# Fitting a minibinder to a type-4 uracil-DNA glycosylase

A tryptophan on a surface helix is the landmark of this site on the type-4 uracil-DNA glycosylase from Burkholderiales. Around it lie alanines and the positive side chains of arginine and lysine. All structures and binding effects here are inferred by computation, not observed in experiments.

Target sequence: MPGVGDRQPTWLIVGEAPGEEEDRQGEPFVGRAGHLLDRMLTALALRRGQGVYIANVLKCRPPRNRNPQPQEIAQCTPYLWRQIALLQPRIILALGRFAAQTLLAEGGCLPPQELAATPLGRLRGRVFTARLGTRTVPVVVSYHPAYLLRNPADKAKAWADLCLAAQTLESSVLSSTG

Starting binder, 70 residues: RRERLIERVLEVVGDDKLERAKSFVDEYLDDGDDDWVALVEGDVTIVMFRDGNSVTVMDRNLKRVTVRLN

Computed backbone of the complex, before any changes:
């Protein structure tokens, strides 16, 4: 599924793979995880189609909802890079470990070997500057909404990451206009 | 439970926002109290969400208060 939202976004939200309902409907984040994401966006005064574009790294659900294999990621990521080049977001929010690894490796933020060894909890709460194509863009990592549904104790950390992303956007806008 | 949540929201938004705090809590309780509910008003943004047996209220500066449900 391609993605959905504003074609000139300030925010690009990147998830990992479609769930069952997303796969059936052809839209990212439309199930229970998607409803939580919508509420998280509302807390930032954002909504789908208003300054936000939402996409997944993988375009199809893996069989039995397993973790994606490197070949599956490699087949889908060129499409993601083209989307980023066309959309030119000012900030990217990477939700989940595979989304973070994909963006941070391509963006030159950490070596792939280090990313493979680093848990999501040590990637979140930070701002990375990613070189994606000819532009640099800040990337903030947080937990995937599906994870938060199963692990509600981490919702406070996710809120902190959303606030960090919003603060970063305010600061980077001033820098980028210079 | 409702009154305890209102007290916690007031700790974050200020006592002069009583009617807004009541509305916010009622919206949260109507949503089944296990999702995020946000109040965005002027410079104040707060969220309320369940994390296990507790409800957490946080603002944009990460001020946090917690209410136990049981």
């Amino acid at each position: 599924m391609p993605g959905v939202g504003d074609r000139q976004p300030t925010w690009l939200i990147v998830g990992e793979a479609p769930g069952e309902e997303e796969d059936r409907q052809g839209e990212p984040f439309v199930g229970r995880a998607g409803h939580l994401l919508d509420r998280m966006l509302t807390a930032l005064a954002l909504r789908r189609g208003q300054g936000v574009y939402i996409a997944n790294v993988l375009k199809c659900r893996p069989p039995r909802n397993r973790n994606p294999q490197p070949q599956e990621i490699a087949q889908c990521t060129p499409y993601l890079w083209r989307q980023i080049a066309l959309l030119q977001p000012r900030i990217i929010l990477a939700l989940g470990r595979f989304a973070a690894q994909t963006l941070l490796a391509e963006g030159g933020c950490l070596p792939p070997q280090e990313l493979a060894a680093t848990p999501l909890g040590r990637l979140r709460g930070r701002v990375f500057t990613a070189r994606l194509g000819t532009r640099t863009v800040p990337v903030v990592v947080s937990y995937h909404p599906a994870y938060l549904l199963r692990n509600p104790a981490d919702k406070a950390k996710a809120w902190a990451d959303l606030c960090l992303a919003a603060q970063t956007l305010e600061s980077s806008v001033l820098s980028s206009t210079g | 439970r409702r009154e305890r949540l209102i007290e916690r929201v007031l700790e974050v938004v200020g006592d002069d926002k009583l009617e807004r705090a009541k509305s916010f809590v009622d919206e949260y309780l109507d949503d089944g109290d296990d999702d995020w509910v946000a109040l965005v008003e002027g410079d104040v943004t707060i969220v309320m969400f369940r994390d296990g047996n507790s409800v957490t209220v946080m603002d944009r500066n990460l001020k946090r208060v917690t209410v136990r449900l049981n």

Initially, the binder's Thr45, Val47, Met58 and Arg60 surround that tryptophan, Trp159. Binder Trp36 nestles among target residues including Leu36, Met40 and Trp159, while binder Asp31 forms a salt bridge with target Arg39. In each round, a script makes replacements in the parent sequence, meaning the best design so far.

## Round 1: T66S

T66S increases predicted affinity and is carried forward. It removes a methyl group from the binder's fourth strand, but neither residue keeps contact with the target, so the interface does not explain the gain.

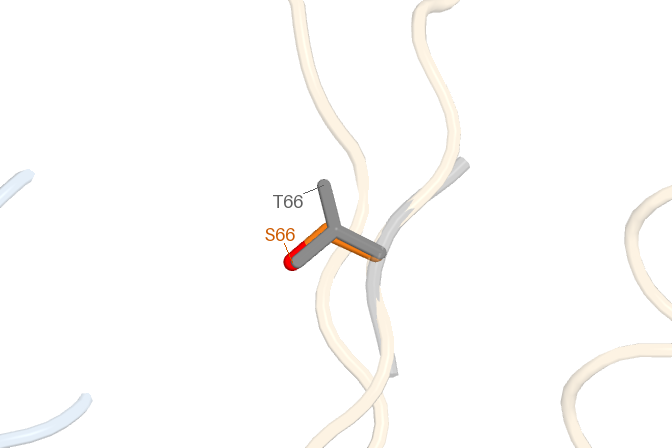
T66S, with the old side chain gray and the new one orange; target residues, blue in other close-ups, are too distant to draw. Here and below, any dashes link polar atoms that lie close in one sampled model; some don't hold up in repeat predictions, and the text doesn't count them.

## Round 2: A38S/R50D

A38S/R50D ranks higher, and both replacements join the parent sequence. On the first strand, Ser38 rests against target Ala43 as alanine did. On the second, Asp50 retains the backbone hydrogen bond to target Lys155, and neighbouring Asp51 gains a backbone-to-backbone bond with target Ala153. Trading positive charge for negative near a lysine may help, though neither replacement is tested alone.

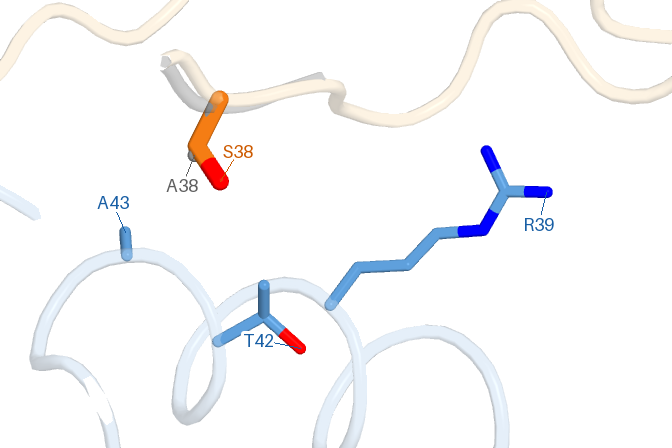
A38S with target Arg39, Thr42 and Ala43.

## Round 3: V40I

V40I leaves predicted affinity about the same and is not kept. The larger first-strand side chain still meets target Ala43 and also reaches Ala45, but the added hydrophobic contact brings no evident benefit.

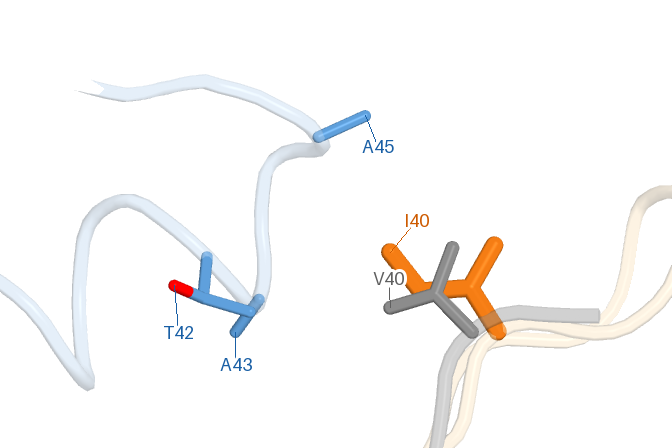
V40I with target Thr42, Ala43 and Ala45.

## Round 4: D33Y/F49I/D51H

D33Y/F49I/D51H is predicted to bind far more weakly and is discarded. Loop residue Tyr33 only grazes target Arg32, where aspartate had no lasting contact. On the second strand, Phe49 lay across target Lys155 and Ala156, whereas Ile49 reaches only the lysine.

His51 exchanges the backbone bond with target Ala153 for a hydrogen bond to the Pro152 backbone, and leans on Ala153 and Ala156. Binder Asp50 loses its bond to target Lys155, although binder Trp36 gains contact with target Ala158 and Leu162. A disturbed fit along binder positions 49 to 51 is a plausible cause, as is removing negative charge near a basic surface.

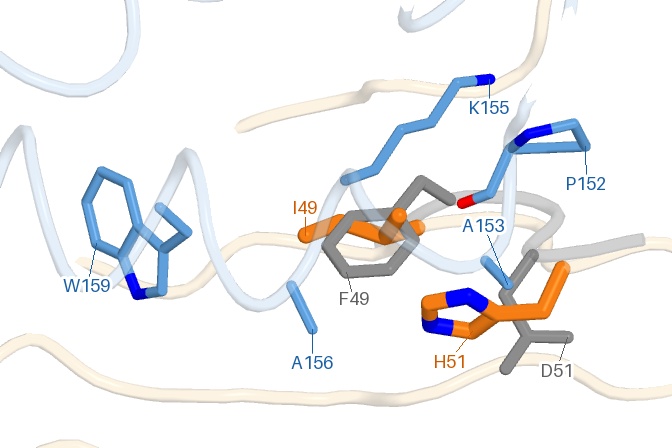
F49I/D51H with target Pro152, Ala153, Lys155, Ala156 and Trp159.

## Round 5: R8A/D33E/D51S

R8A/D33E/D51S outperforms the parent sequence in silico and takes its place. Glu33, a methylene longer than aspartate, gains a salt bridge to target Arg32 and a backbone hydrogen bond to Arg39. Position 8, in the first helix, stays off the interface, while Ser51 loses the backbone bond to target Ala153 and merely brushes it and Pro152. The new salt bridge is an attractive explanation, but the three replacements share the result.

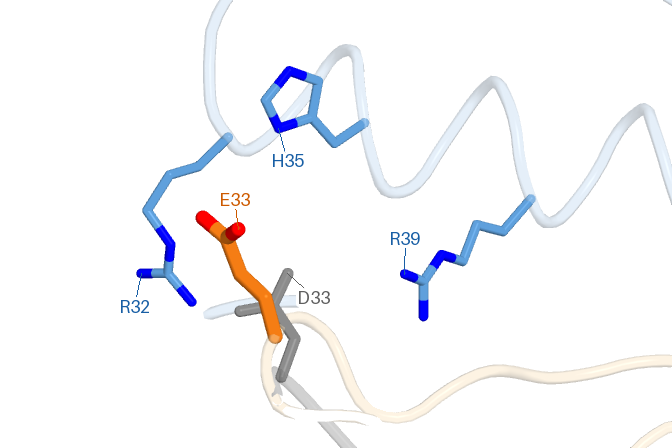
D33E with target Arg32, His35 and Arg39.

## Round 6: V55I

With V55I, the ranking holds level, so valine stays. Neither side chain at this third-strand position engages the target. Binder Ser51 picks up the backbone bond to target Ala153, without apparent reward.

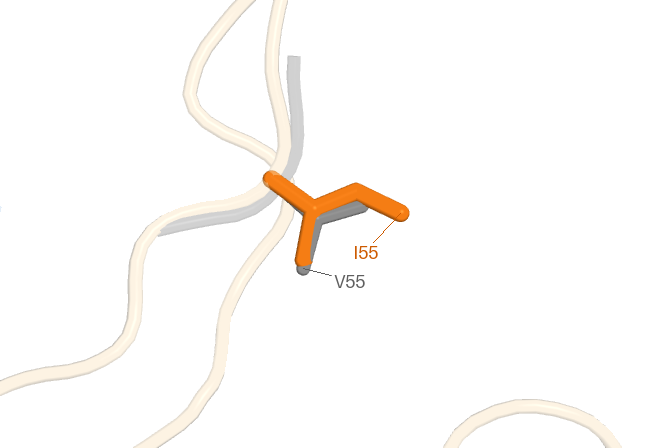
V55I, with no target residue near enough to draw.

## Round 7: D31E/D34E/V47M

D31E/D34E/V47M sharply decreases predicted affinity and is dropped. Glu31 preserves the salt bridge to target Arg39, and second-strand Met47 still contacts target Trp159. Loop residue Asp34 had nestled against target Leu36, bonding to its backbone and making a backbone hydrogen bond to Lys155. Glu34 gives these up to pair with target Arg39.

The longer acids may crowd that arginine, or methionine may fit the tryptophan less well than compact valine. These effects cannot be separated here.

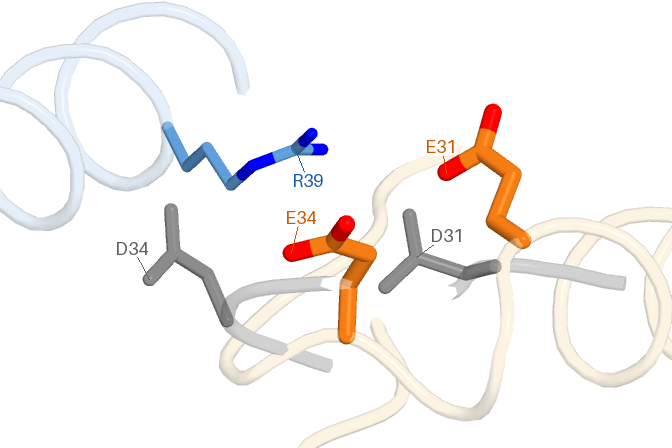
D34E/D31E with target Arg39, the old binder overlaid on the new pose.

## Round 8: G32E

G32E makes no appreciable difference by the score and is left behind. Although this loop lies by the target's arginines, neither residue finds a lasting partner, suggesting that extra negative charge alone is not enough.

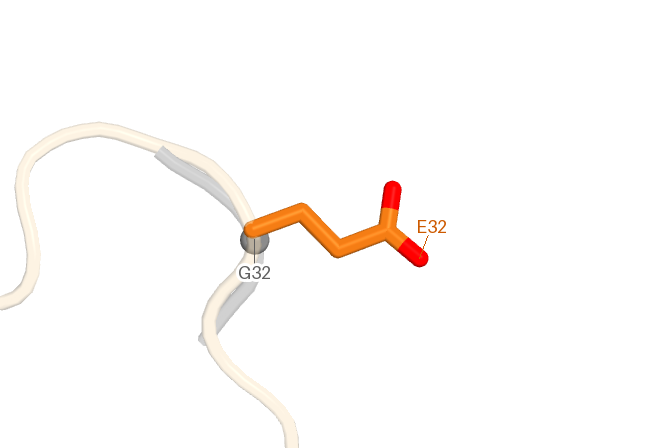
G32E, with no target residue within drawing range.

## Round 9: S38W/D59N

S38W/D59N ranks far lower, so the parent sequence stands. Serine contacted only target Ala43, while Trp38 spreads over Arg39 and Thr42 too, and binder Val40 loses hold of Ala43. On the third strand, Asn59 keeps the backbone bond to target Trp159, and adjacent Arg60 gains contact with target Cys163. The bulky indole probably wedges the sheet away from the target helix, though Asn59 could contribute to the loss.

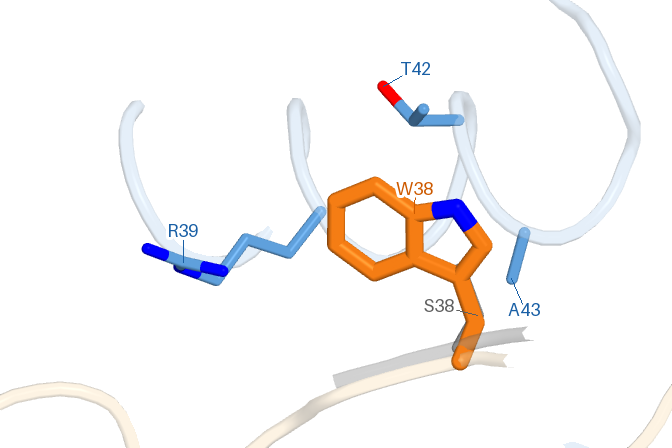
S38W with target Arg39, Thr42 and Ala43.

## Round 10: V40I

V40I comes up again and roughly ties with the parent sequence, which is retained. As before, isoleucine adds target Ala45 to valine's contact with Ala43.

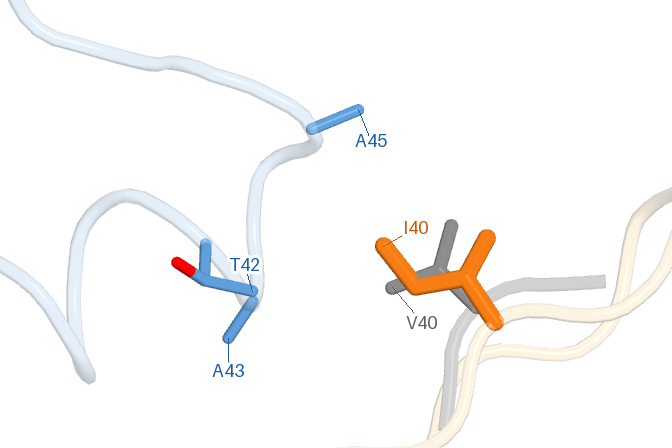
V40I beside target Thr42, Ala43 and Ala45.

## Round 11: K22E/V40I

K22E/V40I is predicted to bind about as tightly as the parent sequence and is not adopted. The charge reversal in the binder's second helix is off the interface. Ile40 again reaches target Ala45, and Ser51 gains the backbone bond with target Ala153.

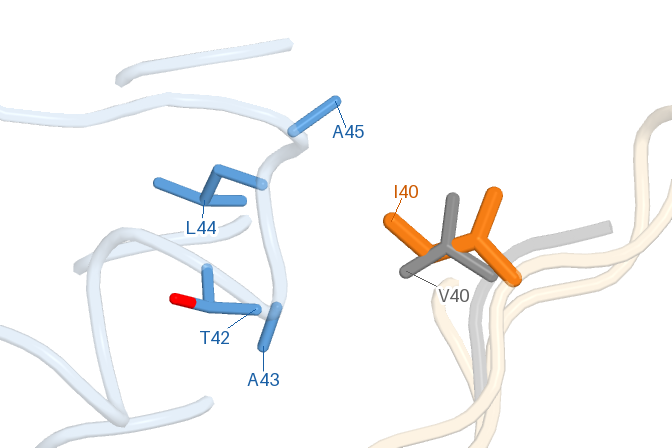
V40I with target Thr42, Ala43, Leu44 and Ala45.

## Round 12: E33D/D34G/D59S

Predicted affinity hardly moves with E33D/D34G/D59S, and none is kept. Asp33 lets go of target Arg32 and Arg39, while Gly34 leaves target Leu36 and only skims Lys155. Ser59 maintains the backbone bond to target Trp159.

Compensation may explain the tie: binder Asp35 takes over the salt bridge to target Arg32, and binder Trp36 and Arg60 gain contact with target Leu162 and Cys163, respectively. Asp34 is dispensable in this setting, so its lost contacts alone may not explain round 7.

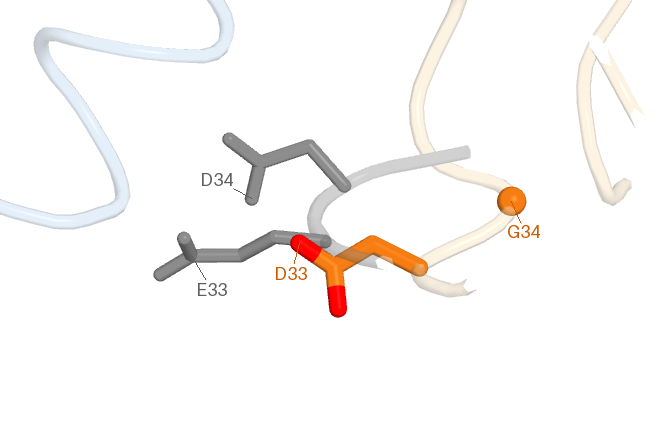
D34G/E33D, with the old binder overlaid on the new pose and no target residue close enough to show.

## Round 13: E33L/S38L

E33L/S38L underperforms in silico and is rejected. Leu33 forfeits glutamate's links to target Arg32 and Arg39, with no substitute salt bridge this time. Leu38 contacts target Thr42 as well as Ala43, and binder Val40 again loses Ala43. The echo of round 9 suggests that position 38 has little room, although either replacement could carry the cost.

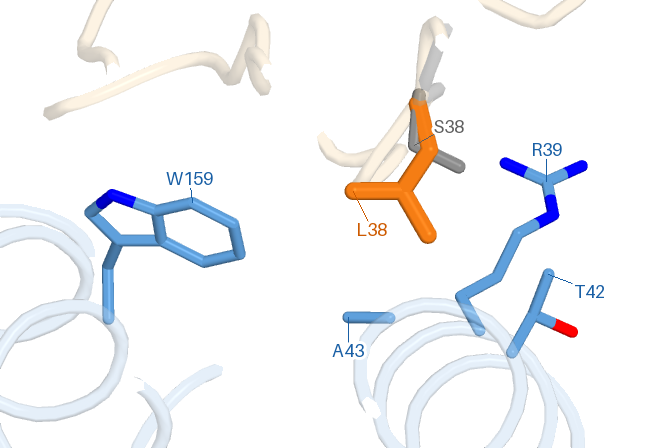
S38L with target Arg39, Thr42, Ala43 and Trp159.

## Round 14: D50K/S51D

D50K/S51D ranks about level and is not carried forward. Lys50 keeps the backbone bond to target Lys155, and Asp51, like serine, only brushes target Pro152 and Ala153. Tolerance of lysine weakens the charge explanation for round 2, though the neighbouring new aspartate may offset it.

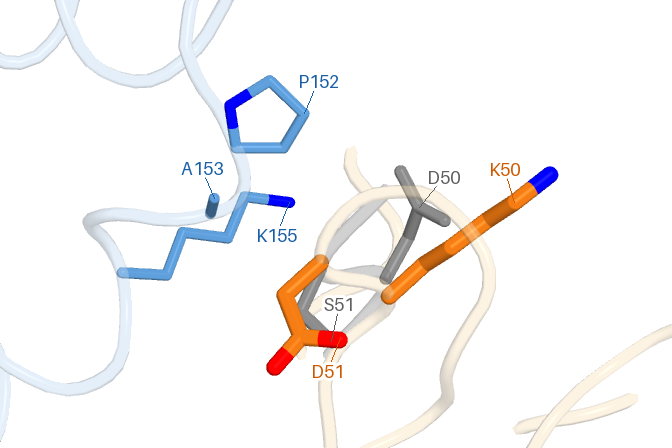
D50K/S51D with target Pro152, Ala153 and Lys155.

## Round 15: V65A

V65A is neutral by the score, leaving the parent sequence intact. This fourth-strand position makes no persistent contact with the target before or after.

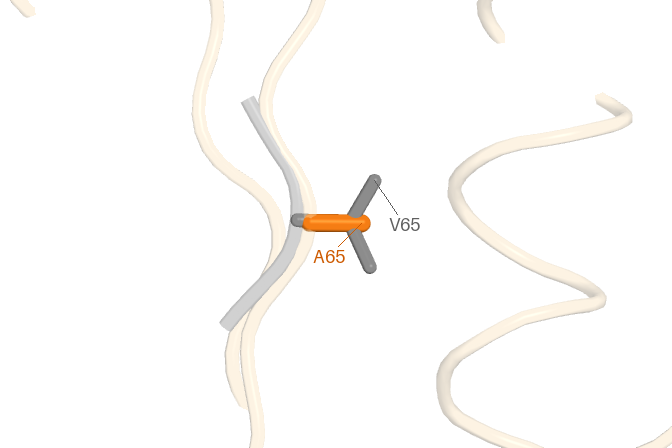
V65A, with no target residue close enough to appear.

## Round 16: D50Q

After D50Q, predicted affinity is essentially unchanged, and aspartate stays. Glutamine makes the same backbone bond to target Lys155 as arginine, aspartate and lysine, as expected of an interaction that needs no particular side chain.

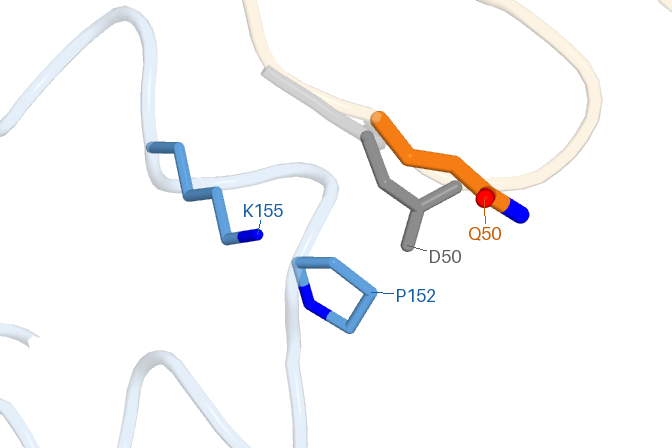
D50Q with target Pro152 and Lys155.

## Round 17: S51A

S51A performs on a par with the parent sequence in silico and is not taken up. Alanine turns serine's glancing contact into a backbone-to-backbone bond with target Ala153, which again brings no clear advantage.

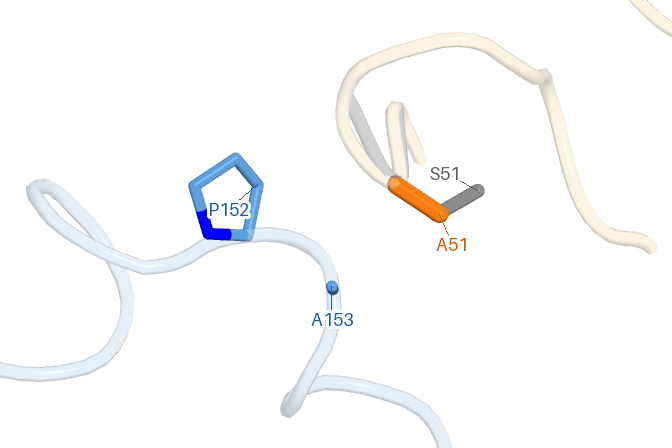
S51A with target Pro152 and Ala153.

## The final design and what the target wants

The best design comes from round 5 and carries R8A/D33E/A38S/R50D/D51S/T66S. It ranks far higher than the start, and its interface is predicted with confidence.

Final sequence: RRERLIEAVLEVVGDDKLERAKSFVDEYLDDGEDDWVSLVEGDVTIVMFDSGNSVTVMDRNLKRVSVRLN

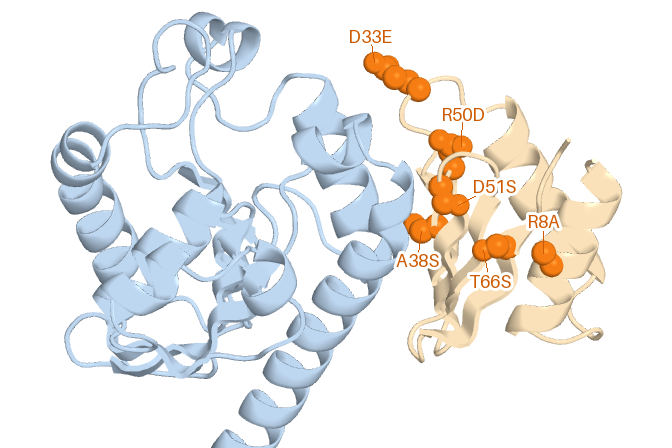
The final complex, with the target pale blue, the binder pale orange and side chains that differ from the start as orange spheres.

The predictions favor a largely hydrophobic sheet face around target Trp159, built from binder Trp36, Thr45, Val47 and Met58. Beside it, binder Phe49 covers target Lys155 and Ala156, and binder Leu62 meets target Ala160 and Cys163. Binder Arg60 lies against target Trp159 and pairs with Glu170. Of these binder positions, only 47 and 49 are varied, each in a combination that ranks far lower, so valine and phenylalanine remain the safer choices.

Opposite target Arg32 and Arg39, the models favor well-placed loop acids, here Asp31 and Glu33, with Asp35 a possible stand-in at Arg32. Against target Ala43, they favor a small residue at binder position 38 and valine or isoleucine at 40. Binder positions 50 and 59 bond through the backbone and appear more permissive, while 51 accepts serine, alanine or aspartate.

The predictions argue against bulk at position 38, leaving target Arg32 without an acidic partner, and the combinations D33Y/F49I/D51H and D31E/D34E/V47M. Each of these cautions rests on replacements made together, so blame for any single one remains an inference.